# A minibinder against a ribosome-associated protein from Planctomycetota

## The covered surface

The binder covers a surface built around the C-terminal strand of its target, a ribosome-associated protein from Planctomycetota. The strand mixes valines with acidic residues, lies beside a hydrophobic patch and ends in an acidic tail. All complexes described here are computed models, and the binding outcomes are predictions drawn from them rather than measurements.

Target sequence: MSETQPMIRLDDFLKAAGIVGTGGEAKVRIQAGEVLVNDEVETRRRRQLRTGDEVNWNSEVWVVEVTDDD

Starting binder, 84 residues: SKLSILPYKLTFLKNSGDPELREEYREFLRIMREPRPPRERRRAALRFFLAVKRFLEEKGDEESRRYIKEVDRILDRLRRRLAQ

Computed backbone of the complex, before any changes:
């Protein structure tokens, strides 16, 4: 129970990182197979990301940090 | 409670052949993936982006100077978070 780790959806991460401007744009790029998570194509916009995950789009790479800062 | 999201953009790495920088990246990623306090992860990020900055300063070309501005913004965010 206490082992739940914070996560962010892939579509929300793309918005937070400034990669896309809207959820609709995120959906289009993800479902078109343009986005890799940990070197694998991910087509599900609700894919959960954890700290240390790599996101690749358009030859650019991001590493995720998601924390509960309470 | 609110989630804190810090995207670490690494565009410059796609053009790097430097084995020392690649090793620094692997260490950074390893620490990010371990169950650690955020402060430890952010210190690892700070170390890594300082190594990136040194690499870009050594290259010294116009493209590298542009990437240094992005790296400096990341370093500033990390320093602020670590000062809290």
């Amino acid at each position: 129970m206490s082992e739940t780790q914070p996560m962010i959806r892939l579509d929300d991460f793309l918005k937070a990182a400034g990669i896309v401007g809207t959820g609709g744009e995120a959906k289009v790029r993800i479902q078109a197979g343009e986005v890799l998570v940990n070197d694998e194509v991910e087509t599900r916009r609700r894919r959960q990301l954890r700290t240390g995950d790599e996101v690749n789009w358009n030859s650019e790479v991001w590493v995720v940090e998601v924390t509960d800062d309470d | 409670s609110k989630l804190s999201i810090l995207p670490y953009k690494l565009t410059f790495l796609k053009n790097s052949g430097d084995p020392e920088l690649r090793e620094e990246y692997r260490e950074f990623l390893r620490i990010m993936r371990e169950p650690r306090p955020p402060r430890e992860r952010r210190r690892a990020a700070l170390r890594f982006f300082l190594a990136v900055k040194r690499f870009l300063e050594e290259k010294g070309d116009e493209e590298s100077r542009r990437y240094i501005k992005e790296v400096d913004r990341i370093l500033d965010r990390l320093r602020r978070r670590l000062a809290q």

In the starting model, the binder's N-terminal strand pairs with the target's strand through backbone hydrogen bonds, from Val61 to Thr67 of the target. Binder Ile5 and Pro7 meet the patch around target Phe13, while the binder's helices lie over target Val63 and Glu65. Each variant is made from the template, meaning the best design so far, and is compared with it.

## The paired strands

The L3S replacement worsens predicted affinity for the target. Binder Leu3, at the start of the strand, rests against target Val66 and Asp68, whereas serine offers only a hydrogen bond to Asp68. That polar contact apparently does not repay the lost nonpolar packing, and leucine stays.

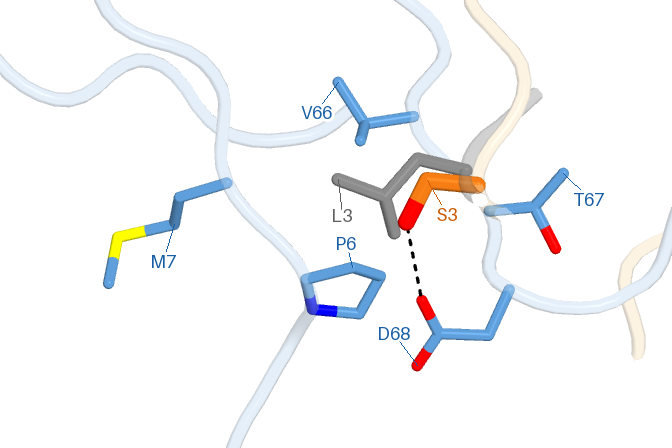
The L3S replacement, with the old side chain in gray, the new one in orange and target residues, including Val66, Thr67 and Asp68, in blue. Only one of the repeated predictions is pictured each time, with dashes for its possible hydrogen bonds; only those that persist from model to model count as bonds in the text.

For predicted binding, the combination of S1H, L3N, S4R and I5L is very harmful. Binder His1 hydrogen-bonds to target Asp70 in place of Asp68, Asn3 loses Asp68, and Arg4 keeps the backbone pairing but not the bond to Asp69. Binder Leu5 touches target Ala16 instead of Val66, and some packing by the third helix also disappears. No single replacement can be blamed, and none is kept.

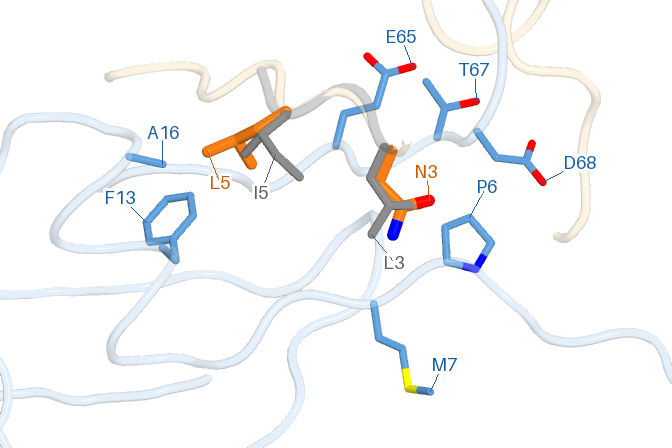
I5L and L3N, with target residues including Phe13, Ala16 and Asp68.

With L3Y, K9Q, F28L and R81E, binding is predicted to be much weaker than in the template. The binder cannot be placed reliably, so the new contacts are unknown. In the template, binder Leu3 and Phe28 cover target Val66 and Val63, while Lys9 and Arg81 form salt bridges to target Glu60 and Asp69. Altered packing and lost positive charge may both contribute, and the set is discarded.

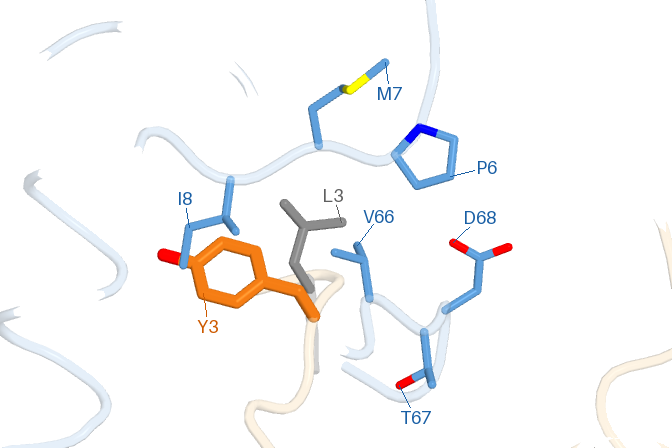
L3Y, with target residues including Ile8, Val66 and Asp68.

In the Y8L variant, the modelled association is far weaker than in the template. Binder Tyr8 pairs with the backbone of target Val63, lies across Val63 and Glu65, and hydrogen-bonds to Glu65. With leucine the pose changes, and the residue merely grazes target Val61. This suggests that tyrosine, which combines a broad ring with a polar tip, anchors the strand on this mixed surface. Tyr8 is retained.

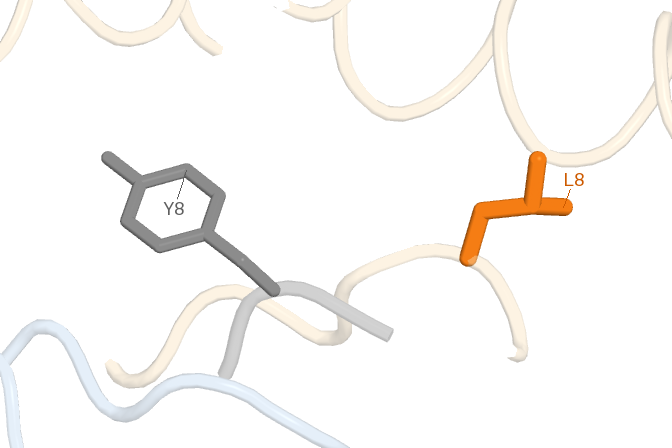
Y8L, with the old binder superimposed on the new pose and no target residue near enough to be drawn.

The L6M replacement improves predicted affinity. At this mid-strand position, both leucine and methionine pair with the backbone of target Glu65 and pack against that residue, so the contacts do not explain the gain. The flexible, unbranched methionine may simply fit better along the glutamate. This variant becomes the template.

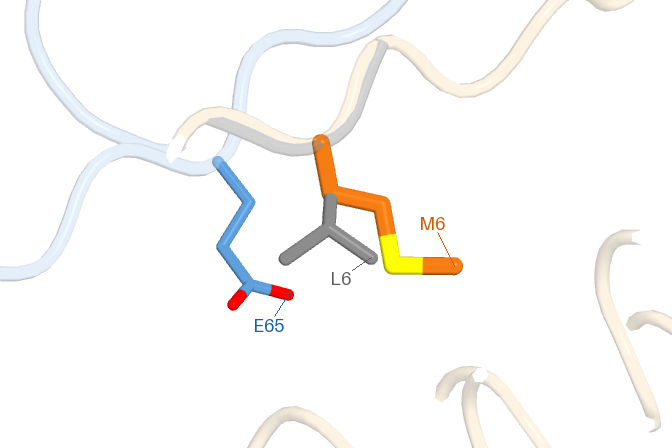
L6M beside target Glu65.

## The binder's N-terminus and the acidic tail

Made on the template that now carries Met6, L3S is harmful to predicted binding. Leucine's packing against target Val66 and Asp68 gives way to glancing contact, and binder Arg33 loses the salt bridge it makes to target Glu54 in this template. The same result in two backgrounds supports a need for nonpolar bulk at position 3, where leucine remains.

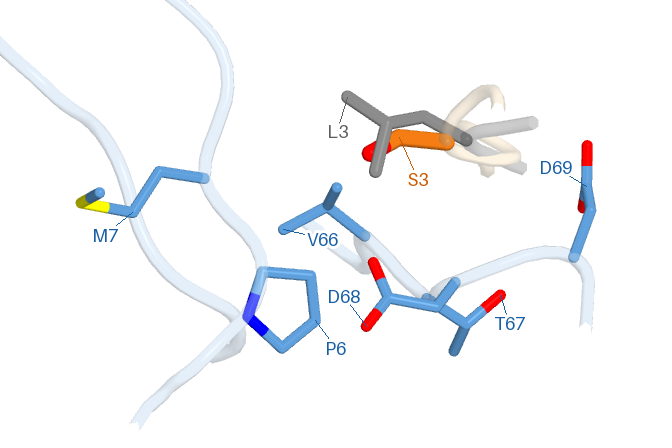
L3S, with target residues including Val66, Asp68 and Asp69.

With K2V, L3V, M6A and R33A, computed binding falls far below that of the template. No dependable pose emerges. The replacements shorten the binder side chains that cover target Val66 and Glu65, and remove the second-helix arginine that reaches target Asn38, Gly52 and Glu54. Binder Lys2 has little contact to lose. The individual effects cannot be separated, and the template stands.

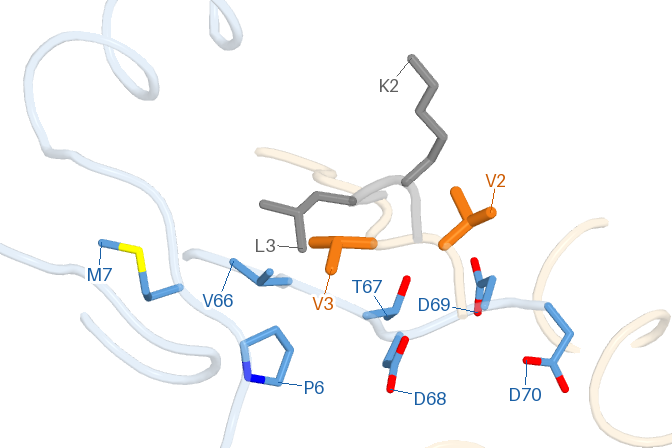
L3V and K2V, with target residues including Val66, Asp68, Asp69 and Asp70.

In the K2H variant, the predicted association is about as strong as in the template. Binder Lys2, in the N-terminal loop, only brushes target Thr67, Asp68 and Asp69, while histidine forms a backbone hydrogen bond with Asp69. A bond between probably mobile chain ends may be worth little, and the variant is not adopted.

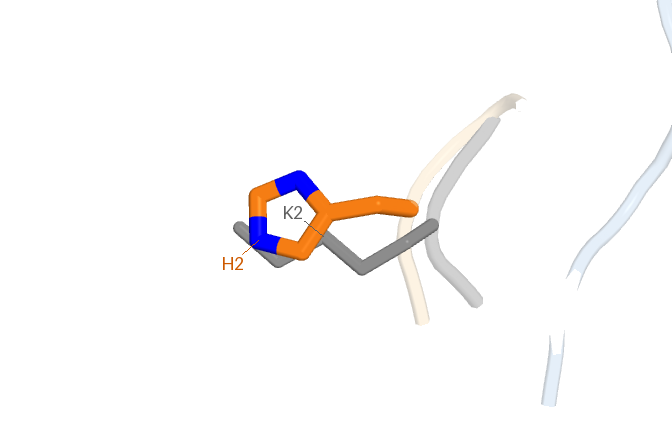
K2H, with no target residue near enough to be drawn.

## The flanking helices and the hydrophobic patch

The K14R replacement leaves predicted affinity about the same. Binder Lys14, in the first helix, scarcely reaches target Ser59, whereas arginine lies against Val61. The charge is conserved and the added contact brings no evident benefit, so lysine stays.

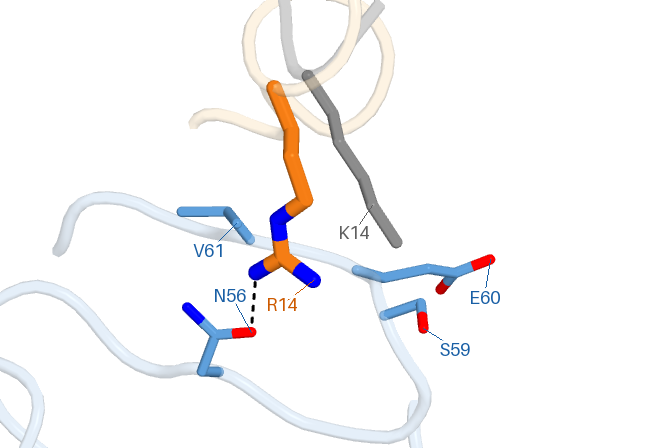
K14R, with target Asn56, Ser59, Glu60 and Val61.

For modelled binding, I5P is severely detrimental. In the template, binder Ile5 sits among target Ile8, Phe13, Ala16 and Val66. Proline loses Val66, although binder Leu3 gains contact with target Pro6. Proline has a shorter reach and restricts the backbone in a way that suits a paired strand poorly, and either property could account for the loss. Isoleucine is kept.

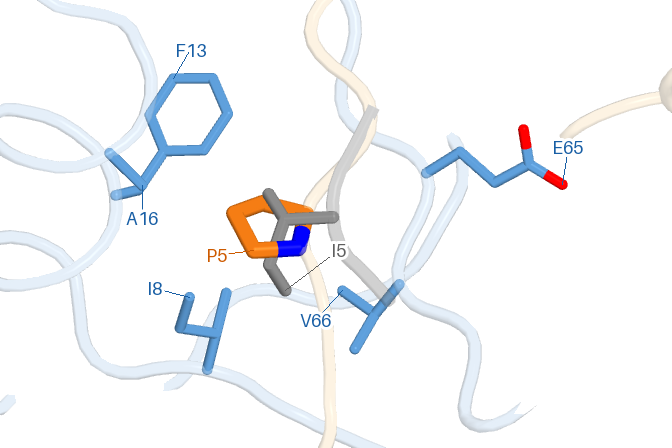
I5P, with target residues including Ile8, Phe13, Ala16 and Val66.

With P38H, predicted binding is essentially unchanged from the template. Both proline and histidine, in the binder's third helix, rest on target Thr67. This contact seems to accept quite different side chains, and the template keeps its proline.

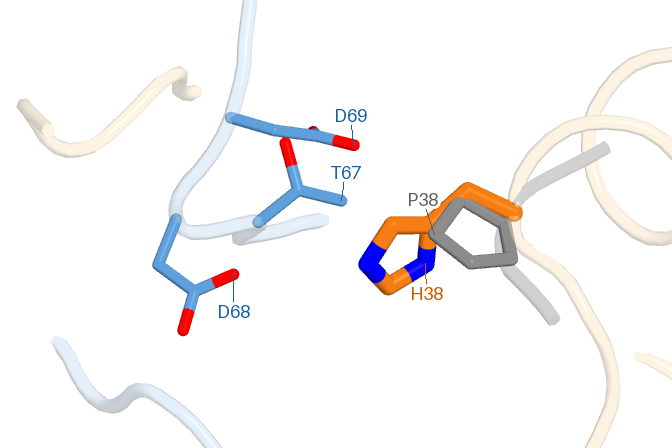
P38H, with target Thr67, Asp68 and Asp69.

## The two ends of the binder strand

In the variant combining K2H, K9P, L10V and N15K, the predicted association is far stronger than in the template. Binder Val10, just past the strand, keeps the backbone bond to target Val61 and the packing on Val63, and now packs against Val61 too. Binder Pro9 gives up lysine's salt bridge to target Glu60 and hardly touches Trp62, which binder Pro7 now contacts. Binder His2 again bonds to the backbone of target Asp69, and position 15 has no persistent contact before or after. Elsewhere, binder Leu3 loses target Asp68, and Arg33 its bridge to Glu54.

Because K2H alone makes little difference, a closer nonpolar fit around binder positions 9 and 10, perhaps stiffened by proline, is a plausible explanation, although no variant isolates it. All four replacements join Met6 in the new template.

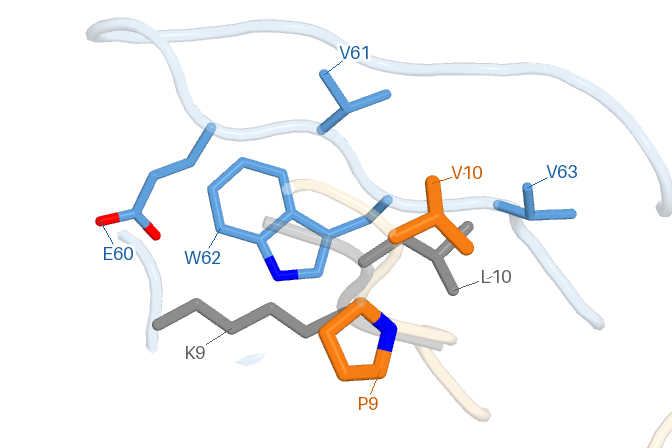
L10V and K9P, with target Glu60, Val61, Trp62 and Val63.

## The helical face and the adjoining strand

Together, L3I, L29A, M32Y and R42K greatly worsen predicted affinity. Binder Ile3 touches target Asp68 instead of Val66, and Ala29 no longer reaches Val63. Binder Tyr32 adds a hydrogen bond to target Glu65, while Lys42 keeps only the salt bridge to that residue. Binder Arg33 and Pro38 also lose target Gly52 and Thr67, respectively. The helices may be seated less well, though the cause cannot be assigned to one replacement, and the set is dropped.

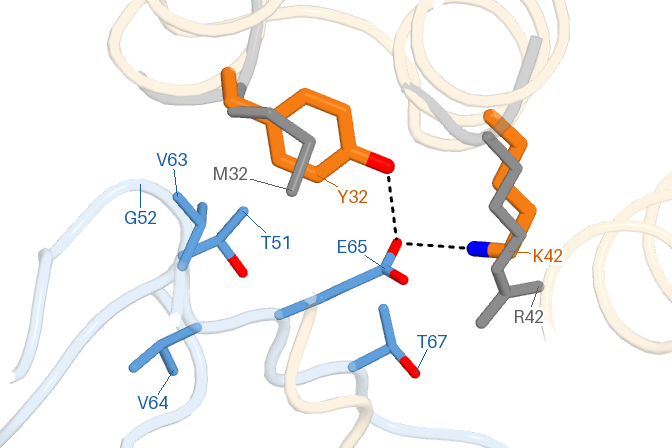
M32Y and R42K, with target residues including Thr51, Gly52, Glu65 and Thr67.

For predicted binding, R42H is of little consequence. Binder Arg42, in the third helix, packs against target Glu65, forms a salt bridge with it and hydrogen-bonds to Thr67. Histidine makes just a hydrogen bond to Glu65. The fuller arginine network therefore appears dispensable in this background, though the template is left as it is.

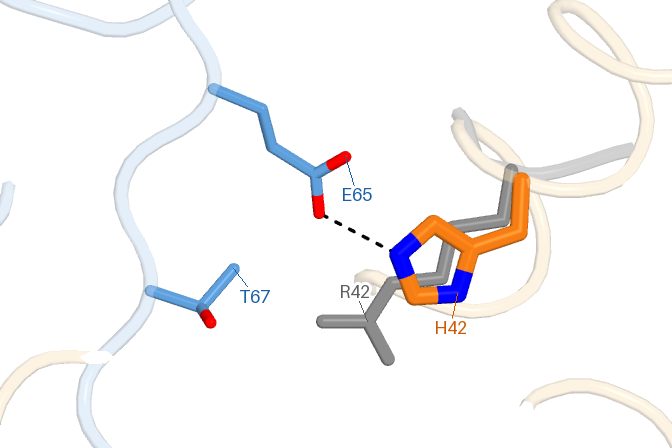
R42H, with target Glu65 and Thr67.

With P7A, computed binding stays about level with the template. Binder Pro7, in the strand, touches target Phe13, Ala17 and Trp62. Alanine loses Ala17 but still meets the aromatic residues, which suggests that the proline ring itself is not required. The replacement is not carried forward.

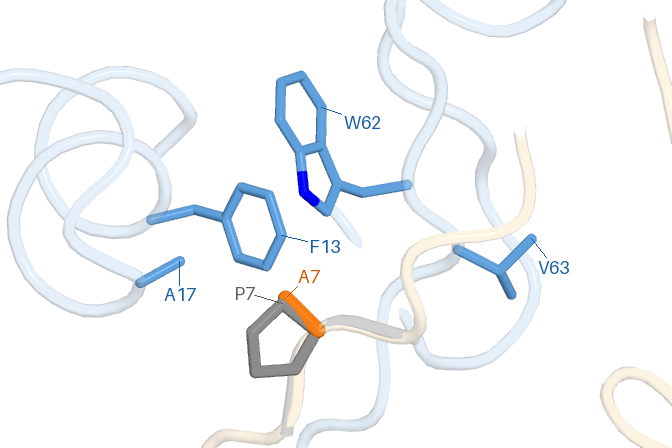
P7A, with target Phe13, Ala17, Trp62 and Val63.

In the variant carrying P9R, Y25F, R42H and A45E, the modelled association is much weaker than in the template. Binder Arg9 lies against target Trp62, Phe25 lacks the hydroxyl that bonds to target Glu54, and His42 has no lasting contact. Binder Glu45 replaces a non-contacting alanine and puts a negative charge near target Glu65. Although binder Arg33 and Arg41 gain salt bridges, Met6, Pro7 and Phe28 lose packing on target Glu65, Trp62 and Val63, respectively. Charge repulsion and the missing hydroxyl are reasonable suspects, but neither is tested alone. The template is unchanged.

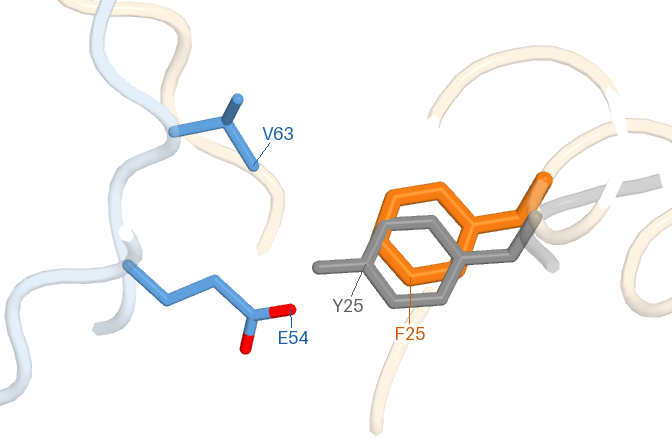
Y25F, with target Glu54 and Val63.

The set S1A, S4A, K14F and R42K lowers predicted affinity. Binder position 1 remains marginal, Ala4 preserves the backbone pairing with target Thr67, and Phe14 rests on target Val61, as lysine does in this template. Binder Lys42, however, only skims target Glu65, and His2 loses its backbone bond to Asp69, while Leu3 regains Asp68. Since histidine is tolerated at position 42, the loss of arginine's contacts is not a sufficient explanation. None of these replacements is kept.

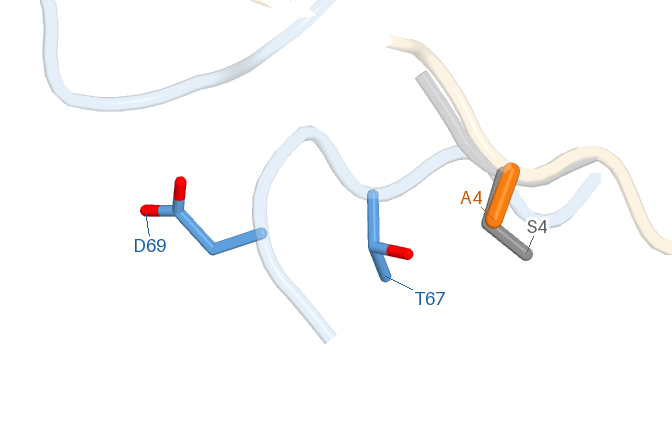
S4A, with target Thr67 and Asp69.

For binding to the target, P7E is predicted to make little difference. Glutamate touches target Phe13, Ala17 and Trp62 just as proline does, presumably through its methylene groups. As with alanine, contact with the aromatic residues survives, and the template retains proline.

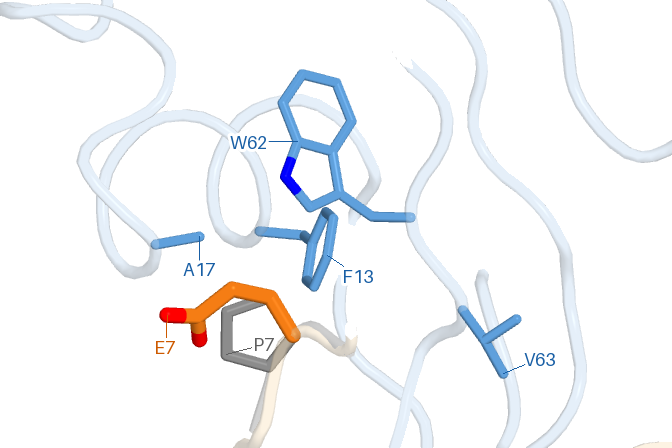
P7E, with target Phe13, Ala17, Trp62 and Val63.

## The interface as a whole

The best design overall carries K2H, L6M, K9P, L10V and N15K. It is predicted to bind far better than the starting design, and its interface is modelled with confidence.

Final binder: SHLSIMPYPVTFLKKSGDPELREEYREFLRIMREPRPPRERRRAALRFFLAVKRFLEEKGDEESRRYIKEVDRILDRLRRRLAQ

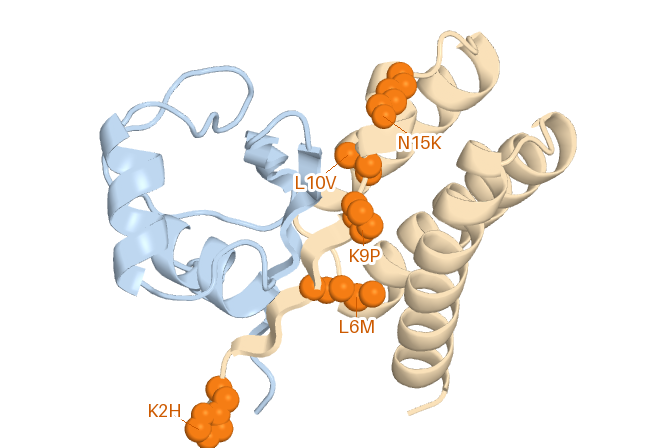
The final complex, with the target in pale blue, the binder in pale orange and the side chains that differ from the start as orange spheres.

The predictions favor a binder strand that pairs with target Val61 through Thr67 and covers the nearby nonpolar surface. The clearest side-chain preferences are leucine at binder position 3 against target Val66, isoleucine at 5 among target Ile8, Phe13 and Val66, and tyrosine at 8 across target Val63 and Glu65. Methionine is preferred to leucine at position 6, and Pro9 and Val10 are favored as part of a combination. In the binder's helices, Tyr25, Phe28 and Leu29 cover target Val63, Met32 lies on target Thr51 and Glu65, and Arg33 reaches target Asn38 and Gly52. These seem worth preserving, although they are altered only alongside other positions.

Binder positions 2, 7, 14, 38 and 42 tolerate the single replacements tried, and an added hydrogen bond or salt bridge does not reliably improve predicted binding. The models disfavor serine at position 3, proline at 5 and leucine at 8. With less certainty, they also argue against trimming the side chains over target Val63 or placing acidic residues beside the target's own carboxylates.